User: The target is the MD-2-related lipid-recognition protein of Manduca sexta.

Target sequence: EEQAIFYNCEEASEAVCSVKEVRINPCNPNKKCIFKKGVNASISFDFEPNFASSKLVTTLYGPFDVEFDEMTNVDACQYTKCPTEPGKSQVLDYTLYIGKKLPQGTYTFKWKLWNPEETSQLCCFKTTIKIRK

Starting minibinder: MKVSEAERERRLSRMMRRFARRFREMARRGFTEEEFERYLEELEEAEEEAIERYGAEDVRPPFDFYISYFAERAARLLARQR

Structure prediction before any mutation:
Amino acid sequence: EEQAIFYNCEEASEAVCSVKEVRINPCNPNKKCIFKKGVNASISFDFEPNFASSKLVTTLYGPFDVEFDEMTNVDACQYTKCPTEPGKSQVLDYTLYIGKKLPQGTYTFKWKLWNPEETSQLCCFKTTIKIRK
Amino acid sequence: MKVSEAERERRLSRMMRRFARRFREMARRGFTEEEFERYLEELEEAEEEAIERYGAEDVRPPFDFYISYFAERAARLLARQR
């Protein structure tokens, strides 16, 4: 796993949820980030919600804020601890099966994670991945 | 005159979300191979215009990704209509 560059979404507040670290595998800062056809890729991130919720949903957005149908309003409790506890960091782990090699370039993805019953209770970050030959 | 990086991202995002919304509507209602080919032509034209305006580095990879993504999904949907 390698730390990825990330930053807060404009619609998110660190006072409500603080994302501490983002890790992506198989991505190496000293090597090309290569996603081979037919292998798993994984993302892991540490976040500290400042809200208590027994429900969490997540949506993954690709470049230009386009929702991925496979990861839209998905129950996040299967990937991280629920209920959340205000002020306590926790980890979300997700594995994605990649059926196609990503083209060379720079890609920005956005993850949202929120309480479906109170949408202001939101964790959101963007991460940029470079894929080189 | 050049636009800011944030304004460029906003414009490209608006454009691609429009294409994504159109594709979802086509998928819901059903579409012909010819209708999808026209959709792709429009998306490729939009990519060329965006490259001309903003440069290829930030445009080509994400557009090519979505072109490939929509083409794969369209092929699956068309196969199911047969």
């Amino acid at each position: 796993e390698e730390q990825a560059i990330f930053y807060n979404c404009e619609e998110a507040s660190e006072a409500v949820c603080s994302v501490k670290e983002v890790r992506i595998n198989p991505c190496n800062p000293n090597k090309k980030c290569i996603f081979k056809k037919g292998v798993n890729a994984s993302i892991s991130f540490d976040f500290e919600p400042n809200f208590a919720s027994s429900k969490l949903v997540t949506t993954l957005y690709g470049p230009f804020d386009v929702e991925f149908d496979e990861m839209t309003n998905v129950d996040a409790c299967q990937y991280t601890k629920c209920p959340t506890e205000p002020g306590k960091s926790q980890v979300l782990d997700y594995t994605l099966y990649i059926g196609k090699k990503l083209p060379q370039g720079t890609y920005t993805f956005k993850w949202k994670l929120w309480n479906p019953e109170e949408t202001s209770q939101l964790c959101c970050f963007k991460t940029t991945i470079k894929i080189r030959k | 005159m050049k636009v800011s990086e944030a304004e460029r991202e906003r414009r490209l995002s608006r454009m691609m979300r429009r294409f994504a919304r159109r594709f979802r509507e086509m998928a819901r209602r059903g579409f012909t191979e010819e209708e999808f080919e026209r959709y792709l032509e429009e998306l490729e034209e939009a990519e060329e215009e965006a490259i001309e305006r903003y440069g290829a580095e930030d445009v080509r990879p994400p557009f090519d990704f979505y072109i490939s993504y929509f083409a794969e999904r369209a092929a699956r949907l068309l196969a199911r209509q047969r």

All structures and binding outcomes here are predicted rather than measured. What does M16P+F65I do to the binder?

Reply: It is predicted to destabilize the complex severely. In the starting binder, Met16 on helix 1 rests against the target's Phe64 and Val66, while Phe65 on helix 3 meets the target's Phe68, Leu102 and Tyr107. The mutant cannot be placed reliably. Proline may disrupt the helix and isoleucine may fit the hydrophobic patch poorly, but their effects cannot be separated.

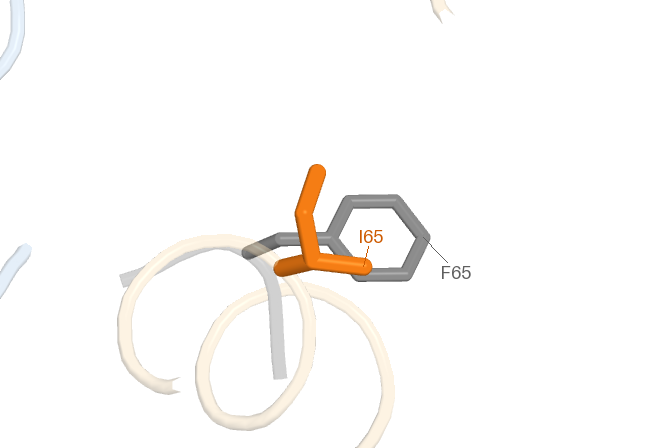
F65I, with the old binder overlaid on the new pose, has the old side chain in gray and the new in orange; target residues, blue elsewhere, are too distant to draw. Only one of the repeated predictions is pictured each time, with dashes for its possible hydrogen bonds; the discussion ignores those that don't recur across predictions.

User: What about S13N+P62D?

Reply: Predicted affinity rises, making this the current lead. Binder Asn13 loses serine's hydrogen bond to the target's Phe64 backbone but still touches that residue. Binder Asp62, like the proline, lies against target Pro63 and Phe64. The gain may come from subtle repositioning: binder Arg17 now bonds to the target's Asp65 backbone, and binder Phe65 and Tyr66 reach target Phe109 and Phe64, respectively.

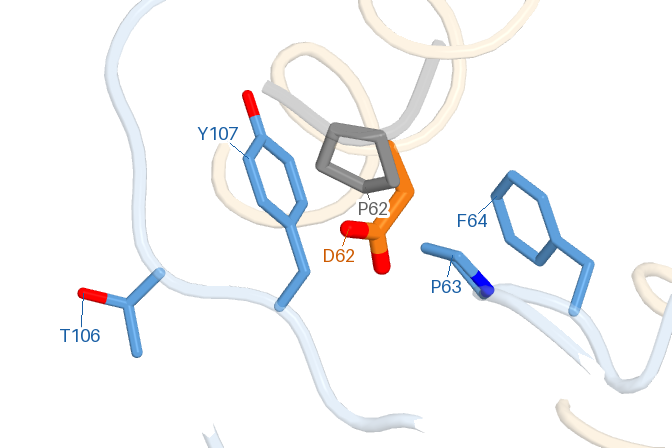
P62D is shown with target Pro63, Phe64, Thr106 and Tyr107.

User: How does R53L+R73L compare?

Reply: Predicted affinity hardly moves, so the current lead stays. Binder position 53, on helix 2, makes no lasting target contact either way. Leu73 gives up arginine's salt bridge to target Asp69 and only grazes Glu70, suggesting that this bridge is dispensable.

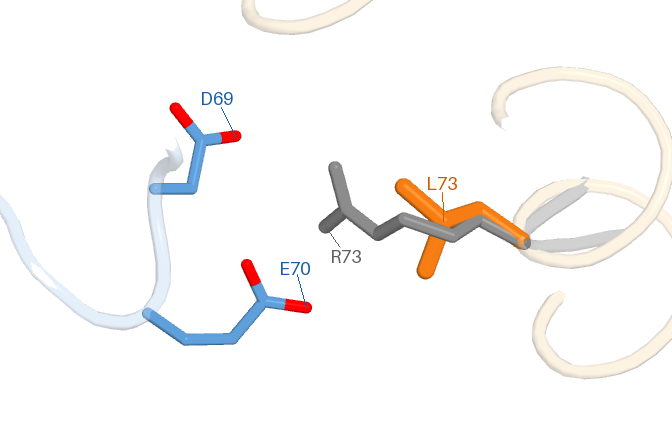
R73L is shown with target Asp69 and Glu70.

User: And F65M+Y69W?

Reply: The calculation strongly disfavors it. In the current lead, Phe65 nestles among the target's Pro63, Phe68, Leu102, Tyr107 and Phe109, while binder Tyr69 touches target Phe68 and hydrogen-bonds to Glu70. No dependable binding arrangement emerges for the mutant. Reshaping two neighbors on one helix face may be more than this interface can absorb.

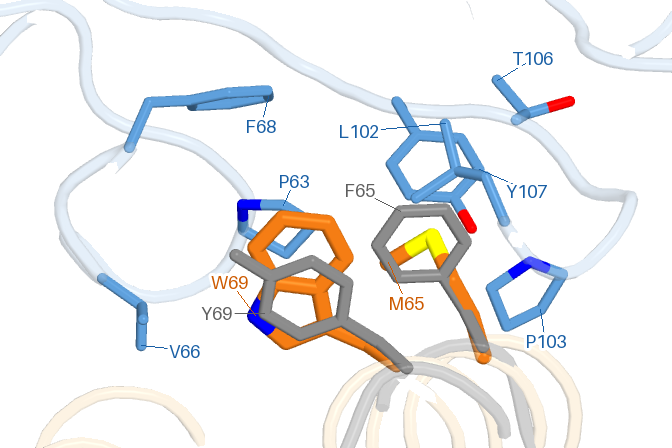
F65M+Y69W, with the old binder overlaid on the new pose, appears beside target Pro63, Val66, Phe68, Leu102, Pro103, Thr106 and Tyr107.

User: What happens with R24N+F65W?

Reply: This mutant is far less likely to bind, by the model, and has no convincing placement. Asparagine lacks the charge behind binder Arg24's salt bridge to target Asp69, and tryptophan may crowd the patch that holds binder Phe65. Either could contribute.

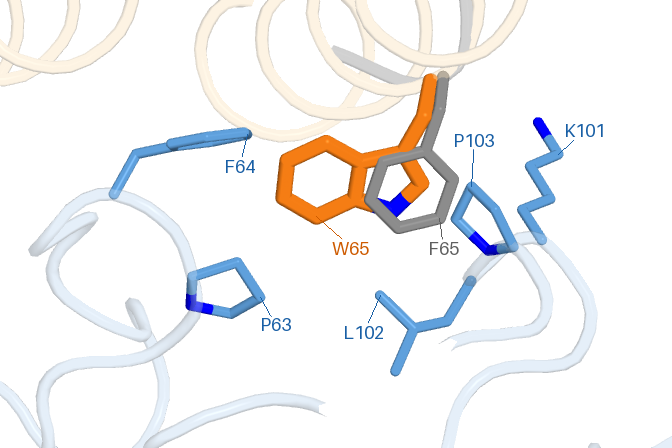
F65W, with the old binder overlaid on the new pose, appears beside target Pro63, Phe64, Lys101, Leu102 and Pro103.

User: How about S68I+Y69W?

Reply: Predicted affinity falls. Binder Ile68 keeps serine's contact with target Pro103 and adds Lys101. Binder Trp69 touches target Phe68 and Leu102 but loses tyrosine's hydrogen bond to Glu70. Elsewhere, binder Glu72 bonds to the target's Lys101 backbone, while binder Arg24 stops packing against target Asp69. The added bulk may shift the helix unfavorably.

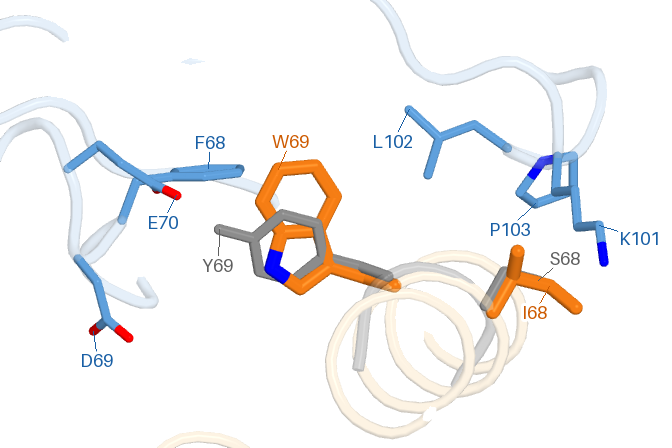
S68I+Y69W is shown with target Phe68, Asp69, Glu70, Lys101, Leu102 and Pro103.

User: What does E9Q+E72D do?

Reply: The calculation is indifferent to it. Binder Gln9 brushes target Phe64, where glutamate has no steady contact in the current lead. The shorter Asp72 keeps target Lys101 but loses Gly99, and binder Phe65 picks up target Pro103. Both mutated positions seem peripheral.

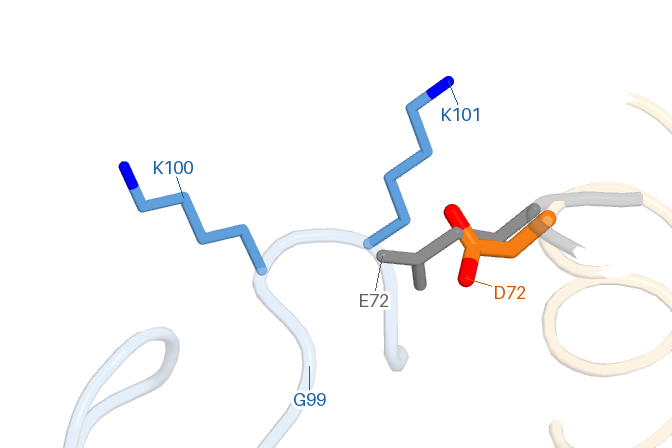
E72D is shown with target Gly99, Lys100 and Lys101.

User: And R24H+V59Y?

Reply: The complex is predicted to be about as stable as before. Binder His24 still touches target Asp69, without the salt bridge, and Tyr59 leans on target Phe64, which valine only skims. Binder Met16 and Ser68 lose target Val66 and Pro103, respectively, so gains and losses may cancel.

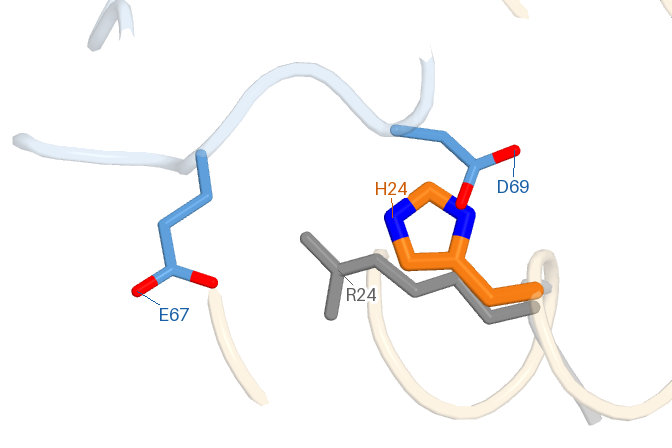
R24H is shown with target Glu67 and Asp69.

User: What about Y66W?

Reply: It is predicted to stabilize the complex and joins S13N+P62D in the current lead. On helix 3, Trp66 preserves tyrosine's hydrogen bond to the target's Pro63 backbone and its packing against Pro63, Phe64 and Val66, then extends to Gly62 and Phe68. The larger ring probably covers this nonpolar surface better while still donating a hydrogen bond. Binder Tyr69 also gains a bond to the target's Asp69 backbone.

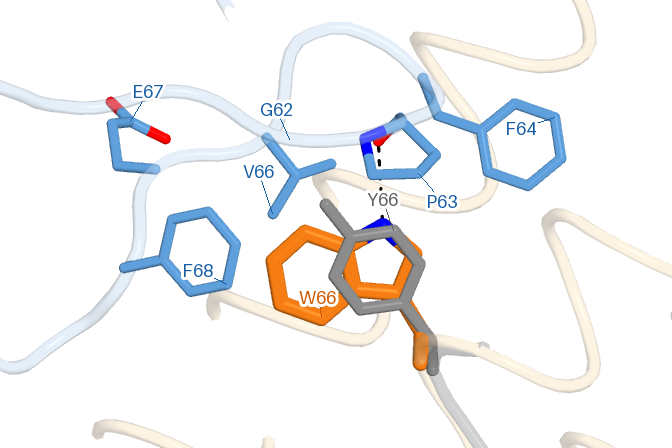
Y66W is shown with target Gly62, Pro63, Phe64, Val66, Glu67 and Phe68.

User: How does N13W+Y69N fare?

Reply: Predicted affinity falls sharply. Binder Trp13 touches target Asp65 as well as Phe64, but Asn69 scarcely reaches target Phe68 and loses tyrosine's hydrogen bonds to Asp69 and Glu70. Salt bridges from binder Arg17 to target Asp65 and binder Arg73 to target Glu70 also disappear. Losing the ring at 69 is a plausible cause, though bulk at 13 could matter too.

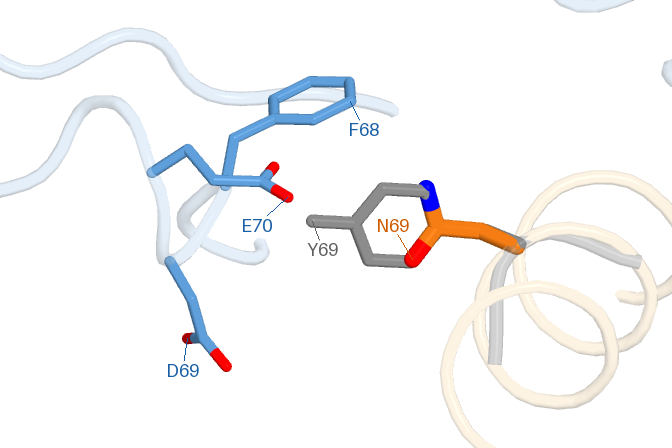
Y69N is shown with target Phe68, Asp69 and Glu70.

User: What happens with M16L+F65M?

Reply: By the model, binding is about equally likely, and the current lead stands. Binder Leu16 keeps target Phe64 and Val66, while Met65 retains phenylalanine's partners except target Phe109. Methionine can therefore serve here, in contrast to F65M+Y69W, although both the accompanying mutation and the residue at binder position 66 differ.

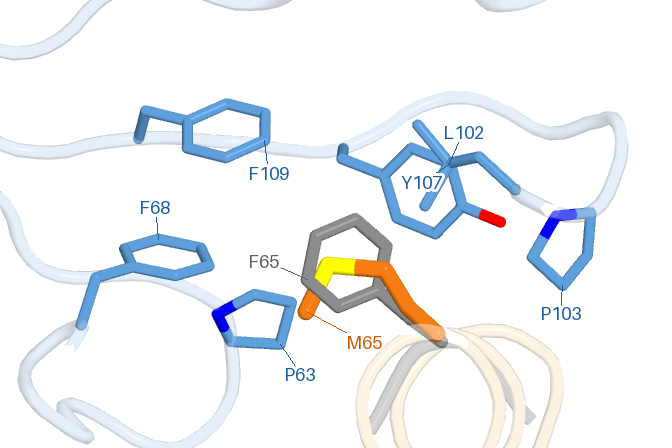
F65M is shown with target Pro63, Phe68, Leu102, Pro103, Tyr107 and Phe109.

User: And Y69W alone?

Reply: Predicted affinity is essentially unchanged, so tyrosine stays. Binder Trp69 lies against target Phe68 and Glu70 without tyrosine's hydrogen bonds, while binder Glu72 gains one to the target's Lys101 backbone. Aromatic packing may be enough here. The earlier losses involving Y69W could reflect its partner mutations or the absence of binder Trp66.

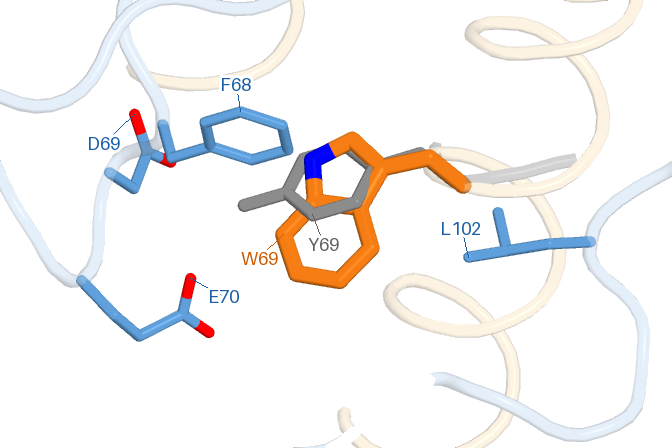
Y69W is shown with target Phe68, Asp69, Glu70 and Leu102.

User: What does D62V+R73K do?

Reply: It is heavily disfavored by the calculation. Yet binder Val62 still meets target Pro63 and Phe64, and Lys73 keeps the salt bridges to target Asp69 and Glu70. Helix 1 contacts rearrange, with binder Met16 leaving target Phe64, but the contacts do not explain so large a drop.

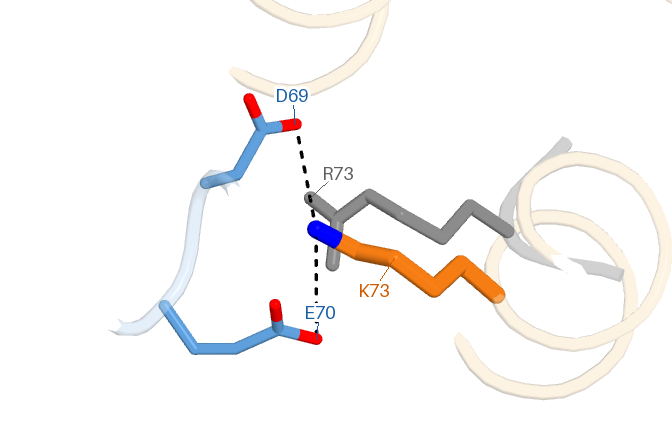
R73K is shown with target Asp69 and Glu70.

User: How about L12Y?

Reply: Predicted stability stays level, and the mutation is not kept. Either side chain reaches from helix 1 to target Phe64, so the ring seems to offer little over leucine.

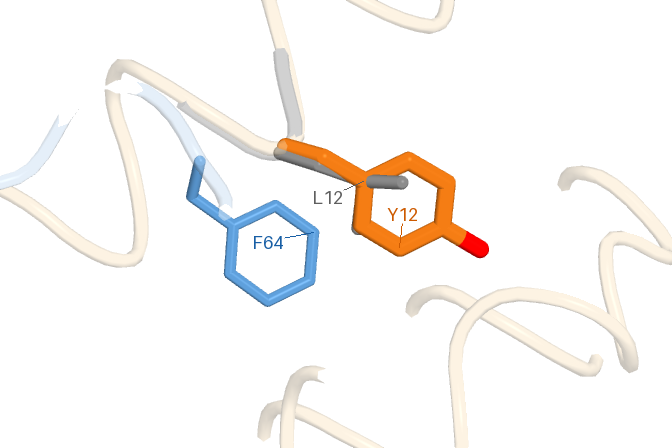
L12Y is shown with target Phe64.

User: And R17Q+P61Q?

Reply: The calculation slightly favors this mutant, which becomes the current lead. Binder Gln17 gives up the salt bridge to target Asp65 but hydrogen-bonds to the backbones of both Phe64 and Asp65. Where binder Pro61 only grazes target Tyr107, glutamine rests against Gly105 and Tyr107 and bonds to the Thr106 backbone. Either glutamine's new backbone bond could underlie the small gain.

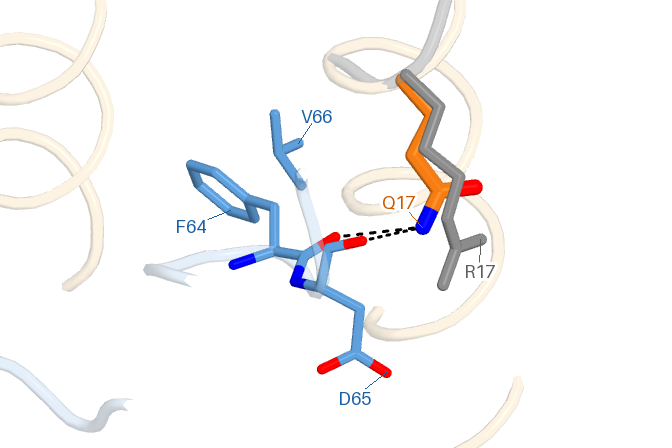
R17Q is shown with target Phe64, Asp65 and Val66.

User: What about M1L+A27I?

Reply: Predicted affinity holds steady, leaving the current lead in place. Binder position 1, in a loop, has no stable target contact before or after. Ile27 just reaches target Asp69, unlike alanine, while binder Arg24 loses its salt bridge there.

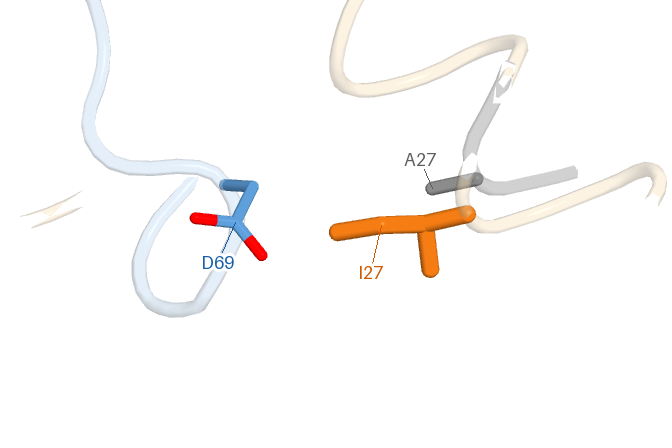
A27I is shown with target Asp69.

User: Which design comes out best, and what does this target want?

Reply: The best carries S13N+R17Q+P61Q+P62D+Y66W: MKVSEAERERRLNRMMQRFARRFREMARRGFTEEEFERYLEELEEAEEEAIERYGAEDVRQDFDFWISYFAERAARLLARQR

By the model, it is far more likely to bind than the starting design, with moderate confidence in its interface.

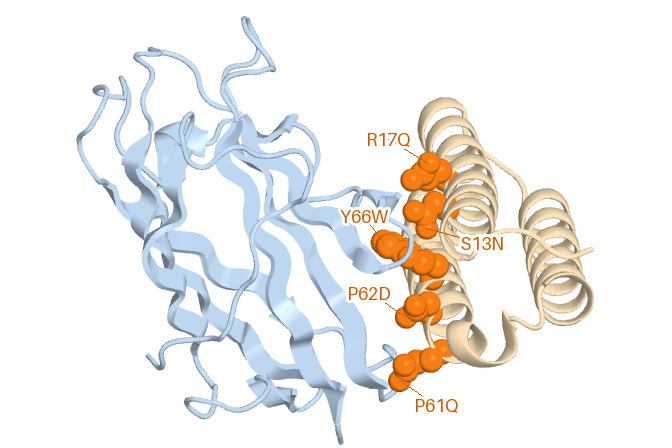
The final complex shows the target in pale blue, the binder in pale orange and side chains changed from the start as orange spheres.

The predictions favor an aromatic core on binder helix 3. Phe65 fills the hydrophobic patch around target Phe68, Leu102 and Tyr107, with methionine tolerated in one setting. Binder Trp66, the only individually isolated gain, combines broad packing with a bond to the target's Pro63 backbone. Binder position 69 appears to suit a large ring beside target Phe68 and Glu70.

Around that core, the calculation supports hydrophobic side chains at binder positions 12 and 16 against target Phe64. It favors binder Asn13 with Asp62 and, slightly, backbone-bonding glutamines at 17 and 61 together. Salt bridges from binder Arg24 or Arg73 each seem expendable.

The predictions argue against proline at 16 with isoleucine at 65, tryptophan at 65 with asparagine at 24, shrinking 69 while enlarging 13, and D62V+R73K. With Tyr66 present, they also disfavor Trp69 combined with Met65 or Ile68. These warnings all come from paired mutations, so none establishes that a single substitution is responsible.